# Minibinder variants against the bacterial toxin Doc

Target, Doc: MGDIDFLSTGDVLFAHRDQIERYGGDPGVRDIELLESAIAQPEATFNGQLLHAFPFEMAAAYLYHLVQNHPFVDGNKRTGAVAGLLFLDLNGIAINAPAGSLYDMTIAVANGHMRKPKVAEFFRAHAVAT

Starting binder: MRSFRLRDSAIVHIDDDGDSWVEANGDRYPIASDPRAARSSKLPNDAGLMRDIEAAREHVRSR

Predicted structure:
Amino acid sequence: MGDIDFLSTGDVLFAHRDQIERYGGDPGVRDIELLESAIAQPEATFNGQLLHAFPFEMAAAYLYHLVQNHPFVDGNKRTGAVAGLLFLDLNGIAINAPAGSLYDMTIAVANGHMRKPKVAEFFRAHAVAT
Amino acid sequence: MRSFRLRDSAIVHIDDDGDSWVEANGDRYPIASDPRAARSSKLPNDAGLMRDIEAAREHVRSR
Repeated sequence: MGDIDFLSTGDVLFAHRDQIERYGGDPGVRDIELLESAIAQPEATFNGQLLHAFPFEMAAAYLYHLVQNHPFVDGNKRTGAVAGLLFLDLNGIAINAPAGSLYDMTIAVANGHMRKPKVAEFFRAHAVAT
Repeated sequence: MRSFRLRDSAIVHIDDDGDSWVEANGDRYPIASDPRAARSSKLPNDAGLMRDIEAAREHVRSR
């Protein structure tokens, strides 16, 4: 019966700016409608039922849609990865994956080589409770 | 100036010169008026990403 801690537009904008400040790039939002669409996906319902299973399909939806929708000028990969991890973290789940594998997964999503179910599978396989 | 609310509490503003931004977190986030090819390819390694969520977590807990 617990509530799910979803990310807001403000949360994602904060994470994006933080990534730009740390690693550089243009800070602009390229397409606000695509940003909103990506952020809405994990909460999407049909007939009052969530379309993405908590928590791993929801986390995968954040990463996947932020990367694929390309709503920012720069930092879409970074922001998508942080958003997926942040969602899990807020909901009590940490990821402990082999070195480089989170990086490789994020690159694979960006290149069109990895789809949302595989992202969810990755998160599930490497999840640890916090 | 025109303004409209997004799906949560964030607000888009467009001034008379056509510049626009999102208001959220008591701050402004620019919306690009001249989009171009992405410049940065930096993606931090896994340890960097895990460290970076600490700032975002603190933000969420303080909102």

All structures and binding outcomes here were computed, and none was measured.

## The sheet, helix and connecting loops

Per the model, V22→I in the binder's third strand greatly enhanced recognition of the target. Valine had rested against target L13, while isoleucine reached V29 as well, and binder V12 and I31 came into contact with target I32. The extra carbon probably filled out this hydrophobic patch. The variant became the running best.

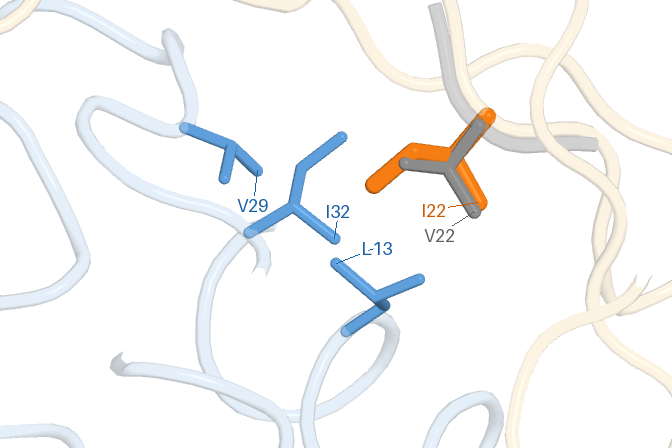
V22→I beside target L13, V29 and I32, with the old side chain in gray, the new one in orange and target residues in blue. Each close-up shows one of several predicted models, with close polar atoms joined by dashes; the discussion ignores those that don't recur across predictions.

The binder carrying D8→S in a loop and I53→W in the helix fell far short of the running best in predicted binding. Serine stayed against target S8 but lost the aspartate's hydrogen bonds to target T9. Tryptophan kept the contacts with target V82, L85 and D89 and added L86. Either the missing hydrogen bonds or crowding by the large ring could have been responsible, and neither change was kept.

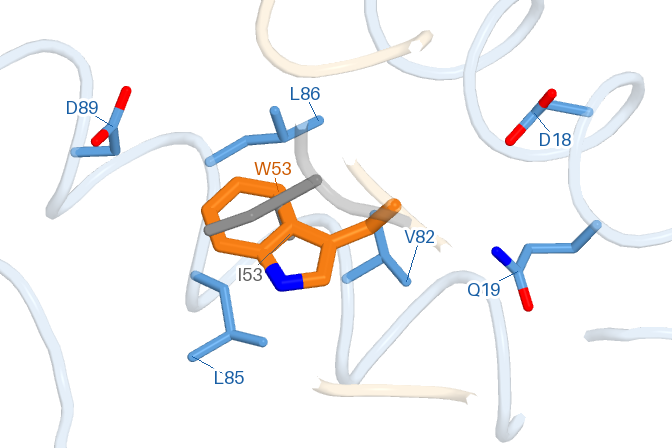
I53→W among target D18, Q19, V82, L85, L86 and D89.

The L43→V variant looked like a far worse binder than the running best in the model. From the long loop before the helix, leucine had touched target K77, R78, Y103, T106 and I107, whereas valine retained only K77 and Y103. Binder R39 also lost its hold on target V73. The shorter side chain apparently could not fill the site, so leucine stayed.

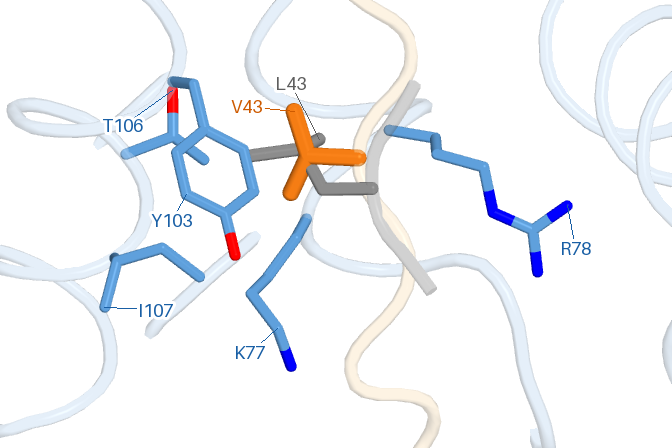
L43→V with target K77, R78, Y103, T106 and I107.

As far as predicted binding went, S9→D was neutral. Neither residue made a lasting contact with the target from this binder loop, so the added negative charge presumably had little to attract or repel. The running best was unchanged.

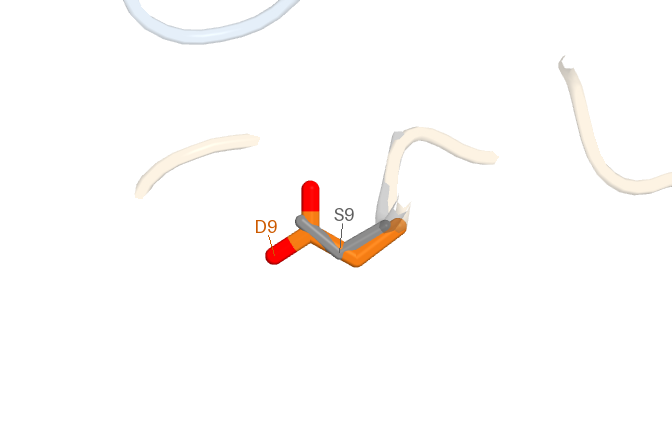
S9→D, with no target residue near enough to be drawn.

K42→A with P44→I, both in the long loop, sharply impaired modelled binding. The backbone hydrogen bond from binder K42 to target R78 disappeared, and alanine touched target Y23 instead. Proline had lain against target Y23 and R78, but isoleucine kept only R78. Losing the rigid proline may have loosened the loop, although the trial did not separate the changes. Both were dropped.

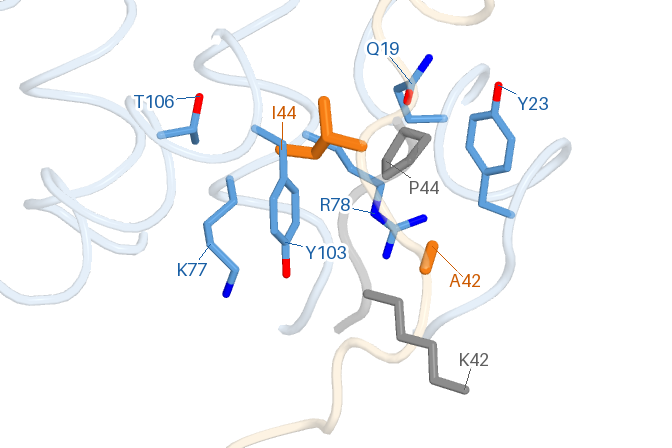
K42→A and P44→I near target Y23, K77, R78 and Y103.

According to the model, R7→S in the first strand, with S40→D in the long loop, enhanced recognition of the target. Arginine's contacts with target E36 and A40 and its salt bridge to E43 gave way to a serine hydrogen bond with target T9. Nearby, binder S9 began bonding to the backbone of target T9 and G10. Binder S40 had only grazed target D74, whereas aspartate formed a salt bridge with target K77. Either site could have supplied the gain, and both changes entered the running best.

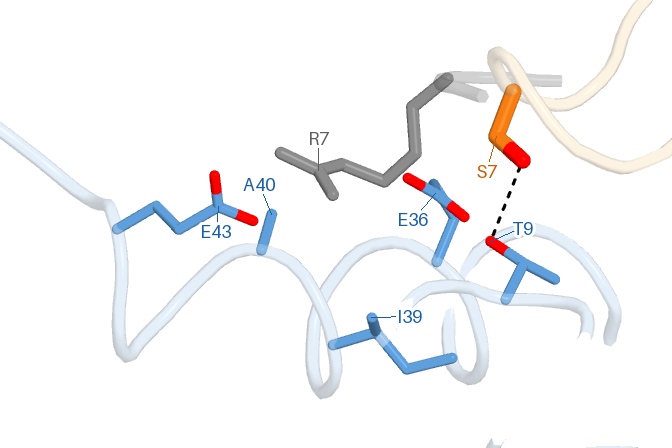
R7→S with target T9, E36, A40 and E43.

The binder carrying A56→S in the helix roughly matched the running best in computed binding. Serine sat against target L86 as alanine had, which suggested that this small position had room for a hydroxyl but little use for one. Alanine was retained.

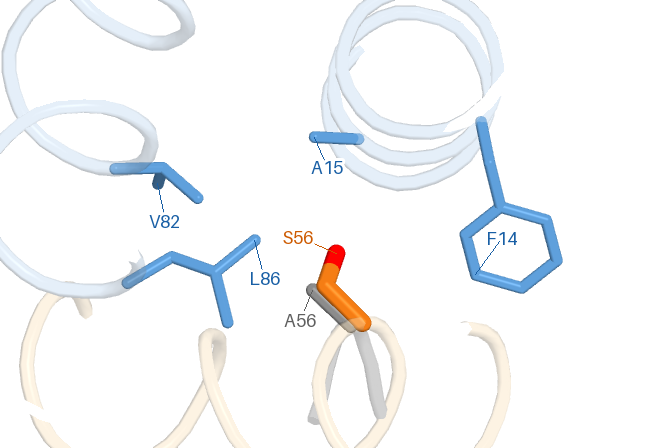
A56→S near target F14, A15, V82 and L86.

The I22→R variant was predicted to be a much poorer binder than the running best. Isoleucine had been nestled among target L13, V29 and I32, but arginine found no stable partner. The binder shifted on the target, and its F4 and L6 came away from target I32. A long, charged side chain was probably too costly to bury in this hydrophobic patch, and isoleucine stayed.

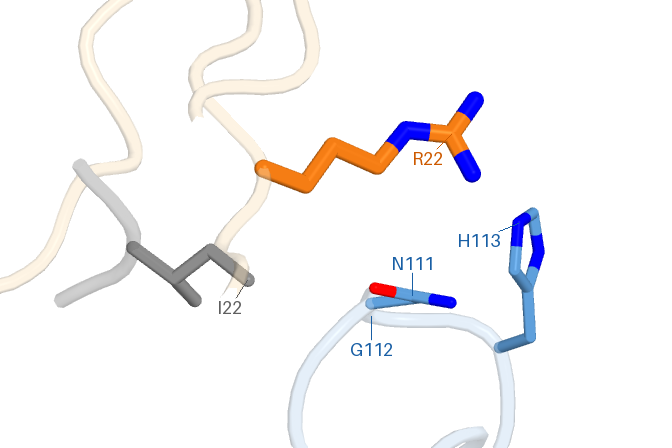
I22→R, with the old binder laid onto the new pose, near target N111, G112 and H113.

For predicted binding to the target, N45→P in the long loop together with I53→V in the helix was beneficial. Proline, like asparagine, only brushed target Y103, but its binder neighbours P44 and D46 settled against that ring. Valine kept target V82, L85 and D89 and added L86. Tryptophan had touched the same residues in a much poorer variant, so reaching L86 was no sure explanation. Proline may have steadied the loop, or valine may have seated the helix better. Both changes joined the running best.

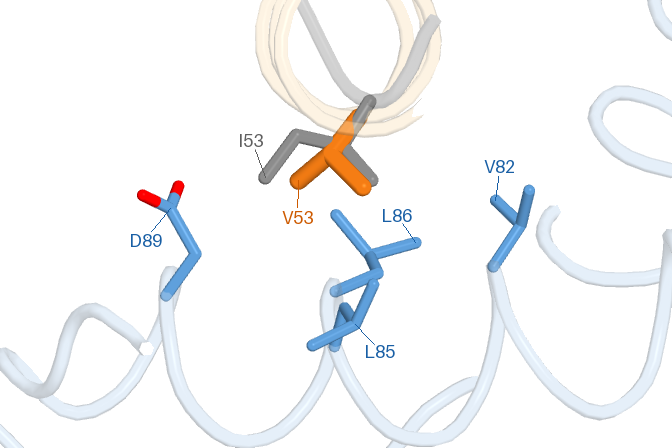
I53→V against target V82, L85, L86 and D89.

## Polar contacts and the edges of the interface

Y29→R in the fourth strand, with D46→A just before the helix, greatly weakened predicted binding. Tyrosine had lain against target L13 and R17, while arginine paired with target D31 and E33 in a shifted pose. Aspartate had hydrogen-bonded to the backbone of target G100, L102 and Y103, whereas alanine merely touched Y103. A carboxylate suits the exposed amides at the start of a helix, as found here on the target, so either change could have removed an anchor. Neither was carried forward.

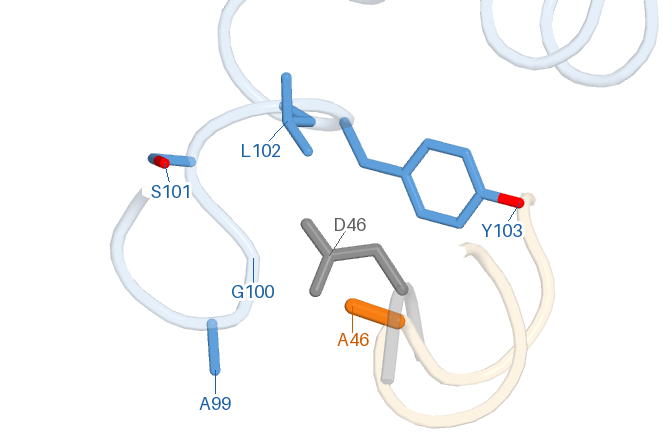
D46→A beside target A99, G100, S101, L102 and Y103.

Per the model, N25→D in a loop, with D52→P in the helix, impaired recognition of the target. Binder position 25 lost its hydrogen bond to target G10 and now placed a negative charge near target D11. Proline still touched target R22 but lost the salt bridge to it and the hydrogen bonds to target Q19 and Y23. Repulsion, lost polar contacts and proline's tendency to disrupt helices were all plausible causes. The running best stood.

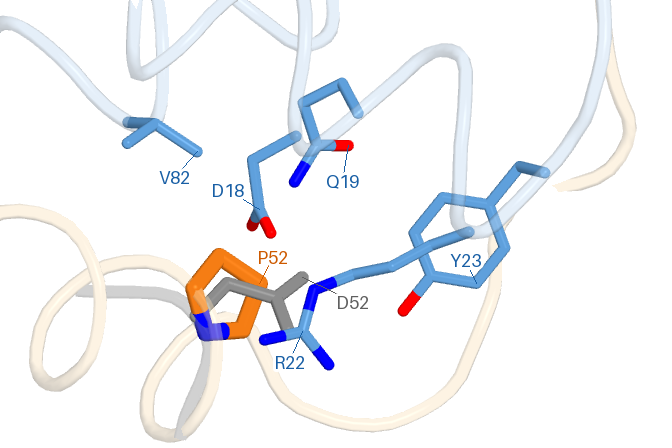
D52→P with target D18, Q19, R22 and Y23.

The binder carrying the loop changes S9→T and R36→Q was about level with the running best in modelled binding. Threonine, which also has a hydroxyl, preserved the hydrogen bonds to the backbone of target T9 and G10 and added contact with target S8. Arginine had scarcely reached target R30, so little seemed lost when glutamine made no lasting contact. Neither change was adopted.

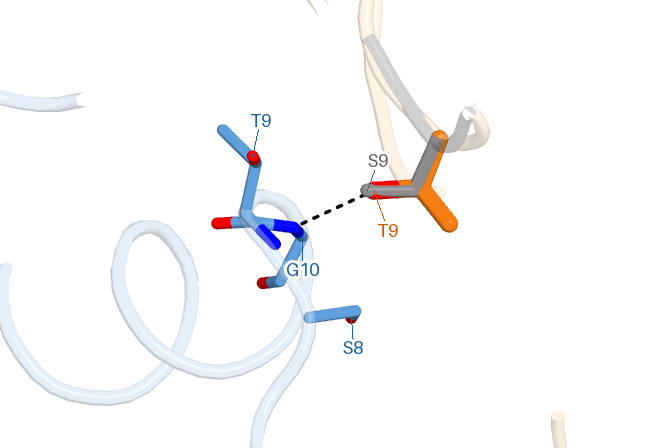
S9→T beside target S8, T9 and G10.

The variant with S7→A in the first strand and R63→E at the C-terminus looked like a worse binder than the running best in the prediction. Alanine lost the hydrogen bond to target T9, though its backbone bonded to target E36, and binder S9 let go of target T9 and G10. Glutamate could not replace arginine's salt bridge with the acidic target D11 and found no other partner. Either loss could have mattered, and the pair was discarded.

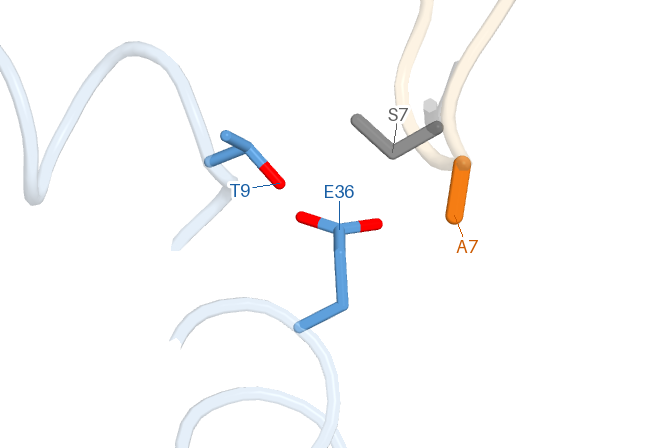
S7→A with target T9 and E36.

As far as computed binding went, A37→V in the long loop with D52→S in the helix was detrimental. Alanine had rested on target V73, but the larger valine only skimmed it and target R30. Serine hydrogen-bonded to target D18 and Q19 and removed a like-charge pairing with D18, yet gave up target R22 and Y23. That exchange may have been unfavorable, although valine could also have contributed. Both changes were dropped.

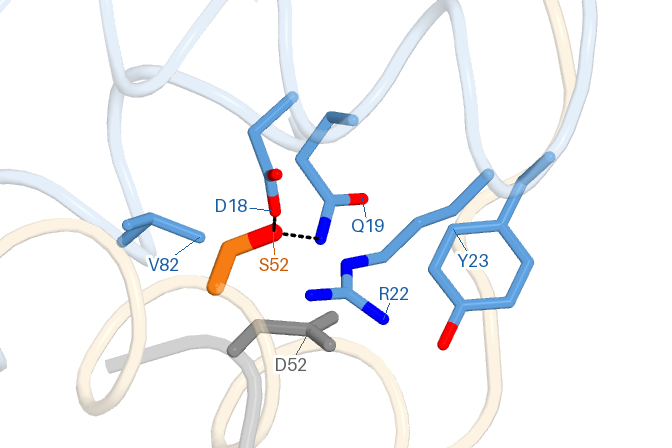
D52→S, made alongside A37→V, near target D18, Q19, R22, Y23 and V82.

P30→L in the fourth strand, again with D52→S, weakened binding in the model. Leucine kept the backbone hydrogen bond to target V29 but lost proline's contact with target P27, and serine made the same exchange as before. Every variant that replaced binder D52 fared worse, which hinted that its links to target R22 and Y23 mattered, but it was never changed alone. The running best remained in place.

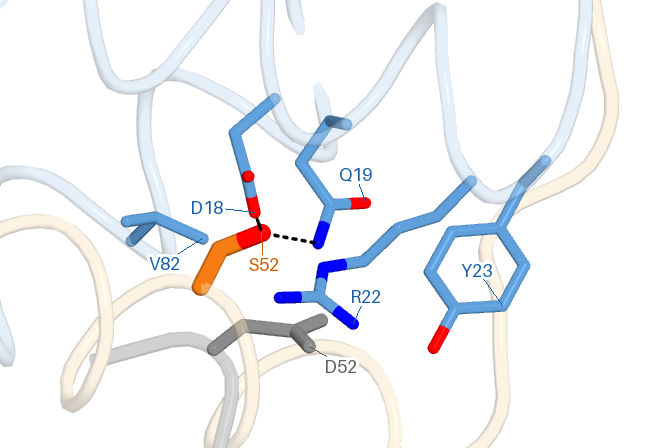
D52→S, made alongside P30→L, near target D18, Q19, R22, Y23 and V82.

The binder carrying H59→Y, late in the helix, performed about as well as the running best in predicted binding. Histidine had hydrogen-bonded to target D11 and touched F14, while tyrosine lay across target G10, D11 and F14 without that bond. Broader packing may have offset the polar loss. Histidine was kept.

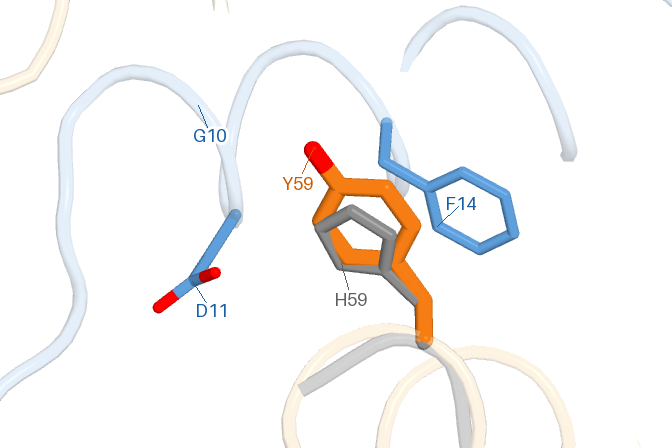
H59→Y with target G10, D11 and F14.

The variant with I31→V and A38→G, both in the long loop, was modelled as a poorer binder than the running best. The local contacts did not explain this, since valine still met target I32 and glycine, like alanine, only grazed target H70 and V73. Further along, binder D46 lost hydrogen bonds to target L102 and Y103, perhaps because the loop had become more flexible. Neither change was kept.

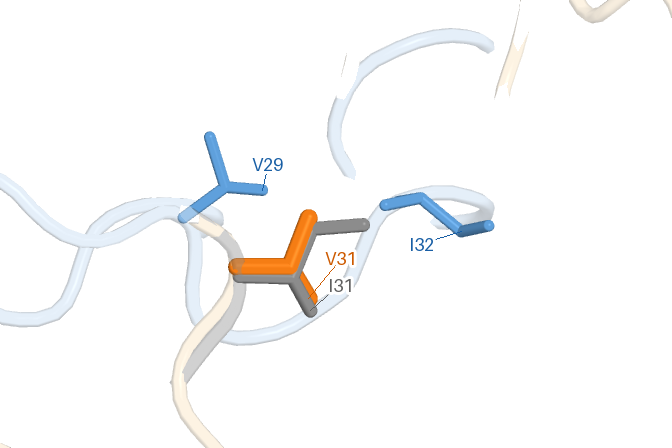
I31→V beside target V29 and I32.

## The whole interface

The best design overall carried R7→S, V22→I, S40→D, N45→P and I53→V. It was predicted to bind far better than the starting binder, and the model was confident in its interface.

Final binder: MRSFRLSDSAIVHIDDDGDSWIEANGDRYPIASDPRAARDSKLPPDAGLMRDVEAAREHVRSR

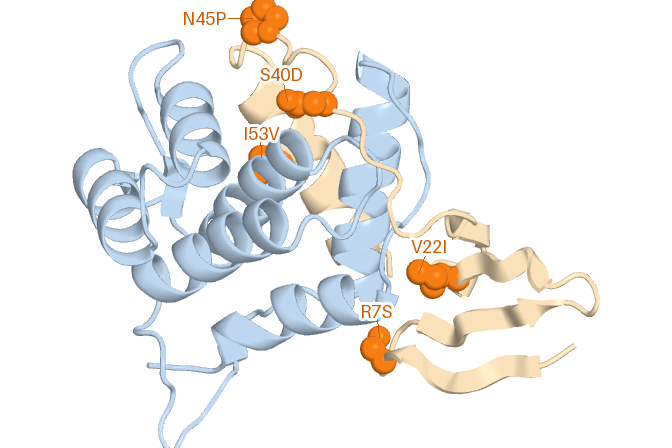
The final complex, with the target in pale blue, the binder in pale orange and side chains that differ from the start as orange spheres.

The predictions favored well-fitted hydrophobic side chains at binder positions 22 and 43, where single changes gave the clearest evidence. Isoleucine at 22 suited target L13, V29 and I32, and leucine at 43 spanned target K77, R78, Y103 and I107. Evidence from paired changes pointed to a compact hydrophobic residue at binder position 53, facing target V82, L85 and L86.

Around these sites, the favored designs kept an aromatic ring at binder position 29 against target L13 and R17, and prolines at binder positions 30, 44 and 45. They placed binder aspartates at 40 for target K77, at 46 for the target backbone around G100 to Y103, and at 52 for target Q19, R22 and Y23. Binder S7 offered a hydroxyl to target T9, and binder R63 a positive charge to target D11. All of these preferences came from paired changes and were less certain.

Binder positions 9, 36, 56 and 59 tolerated the replacements tried. The predictions argued most directly against arginine at 22 and the shorter valine at 22 or 43, and more tentatively against a bulky ring at 53, proline within the helix, and acidic side chains near target D11.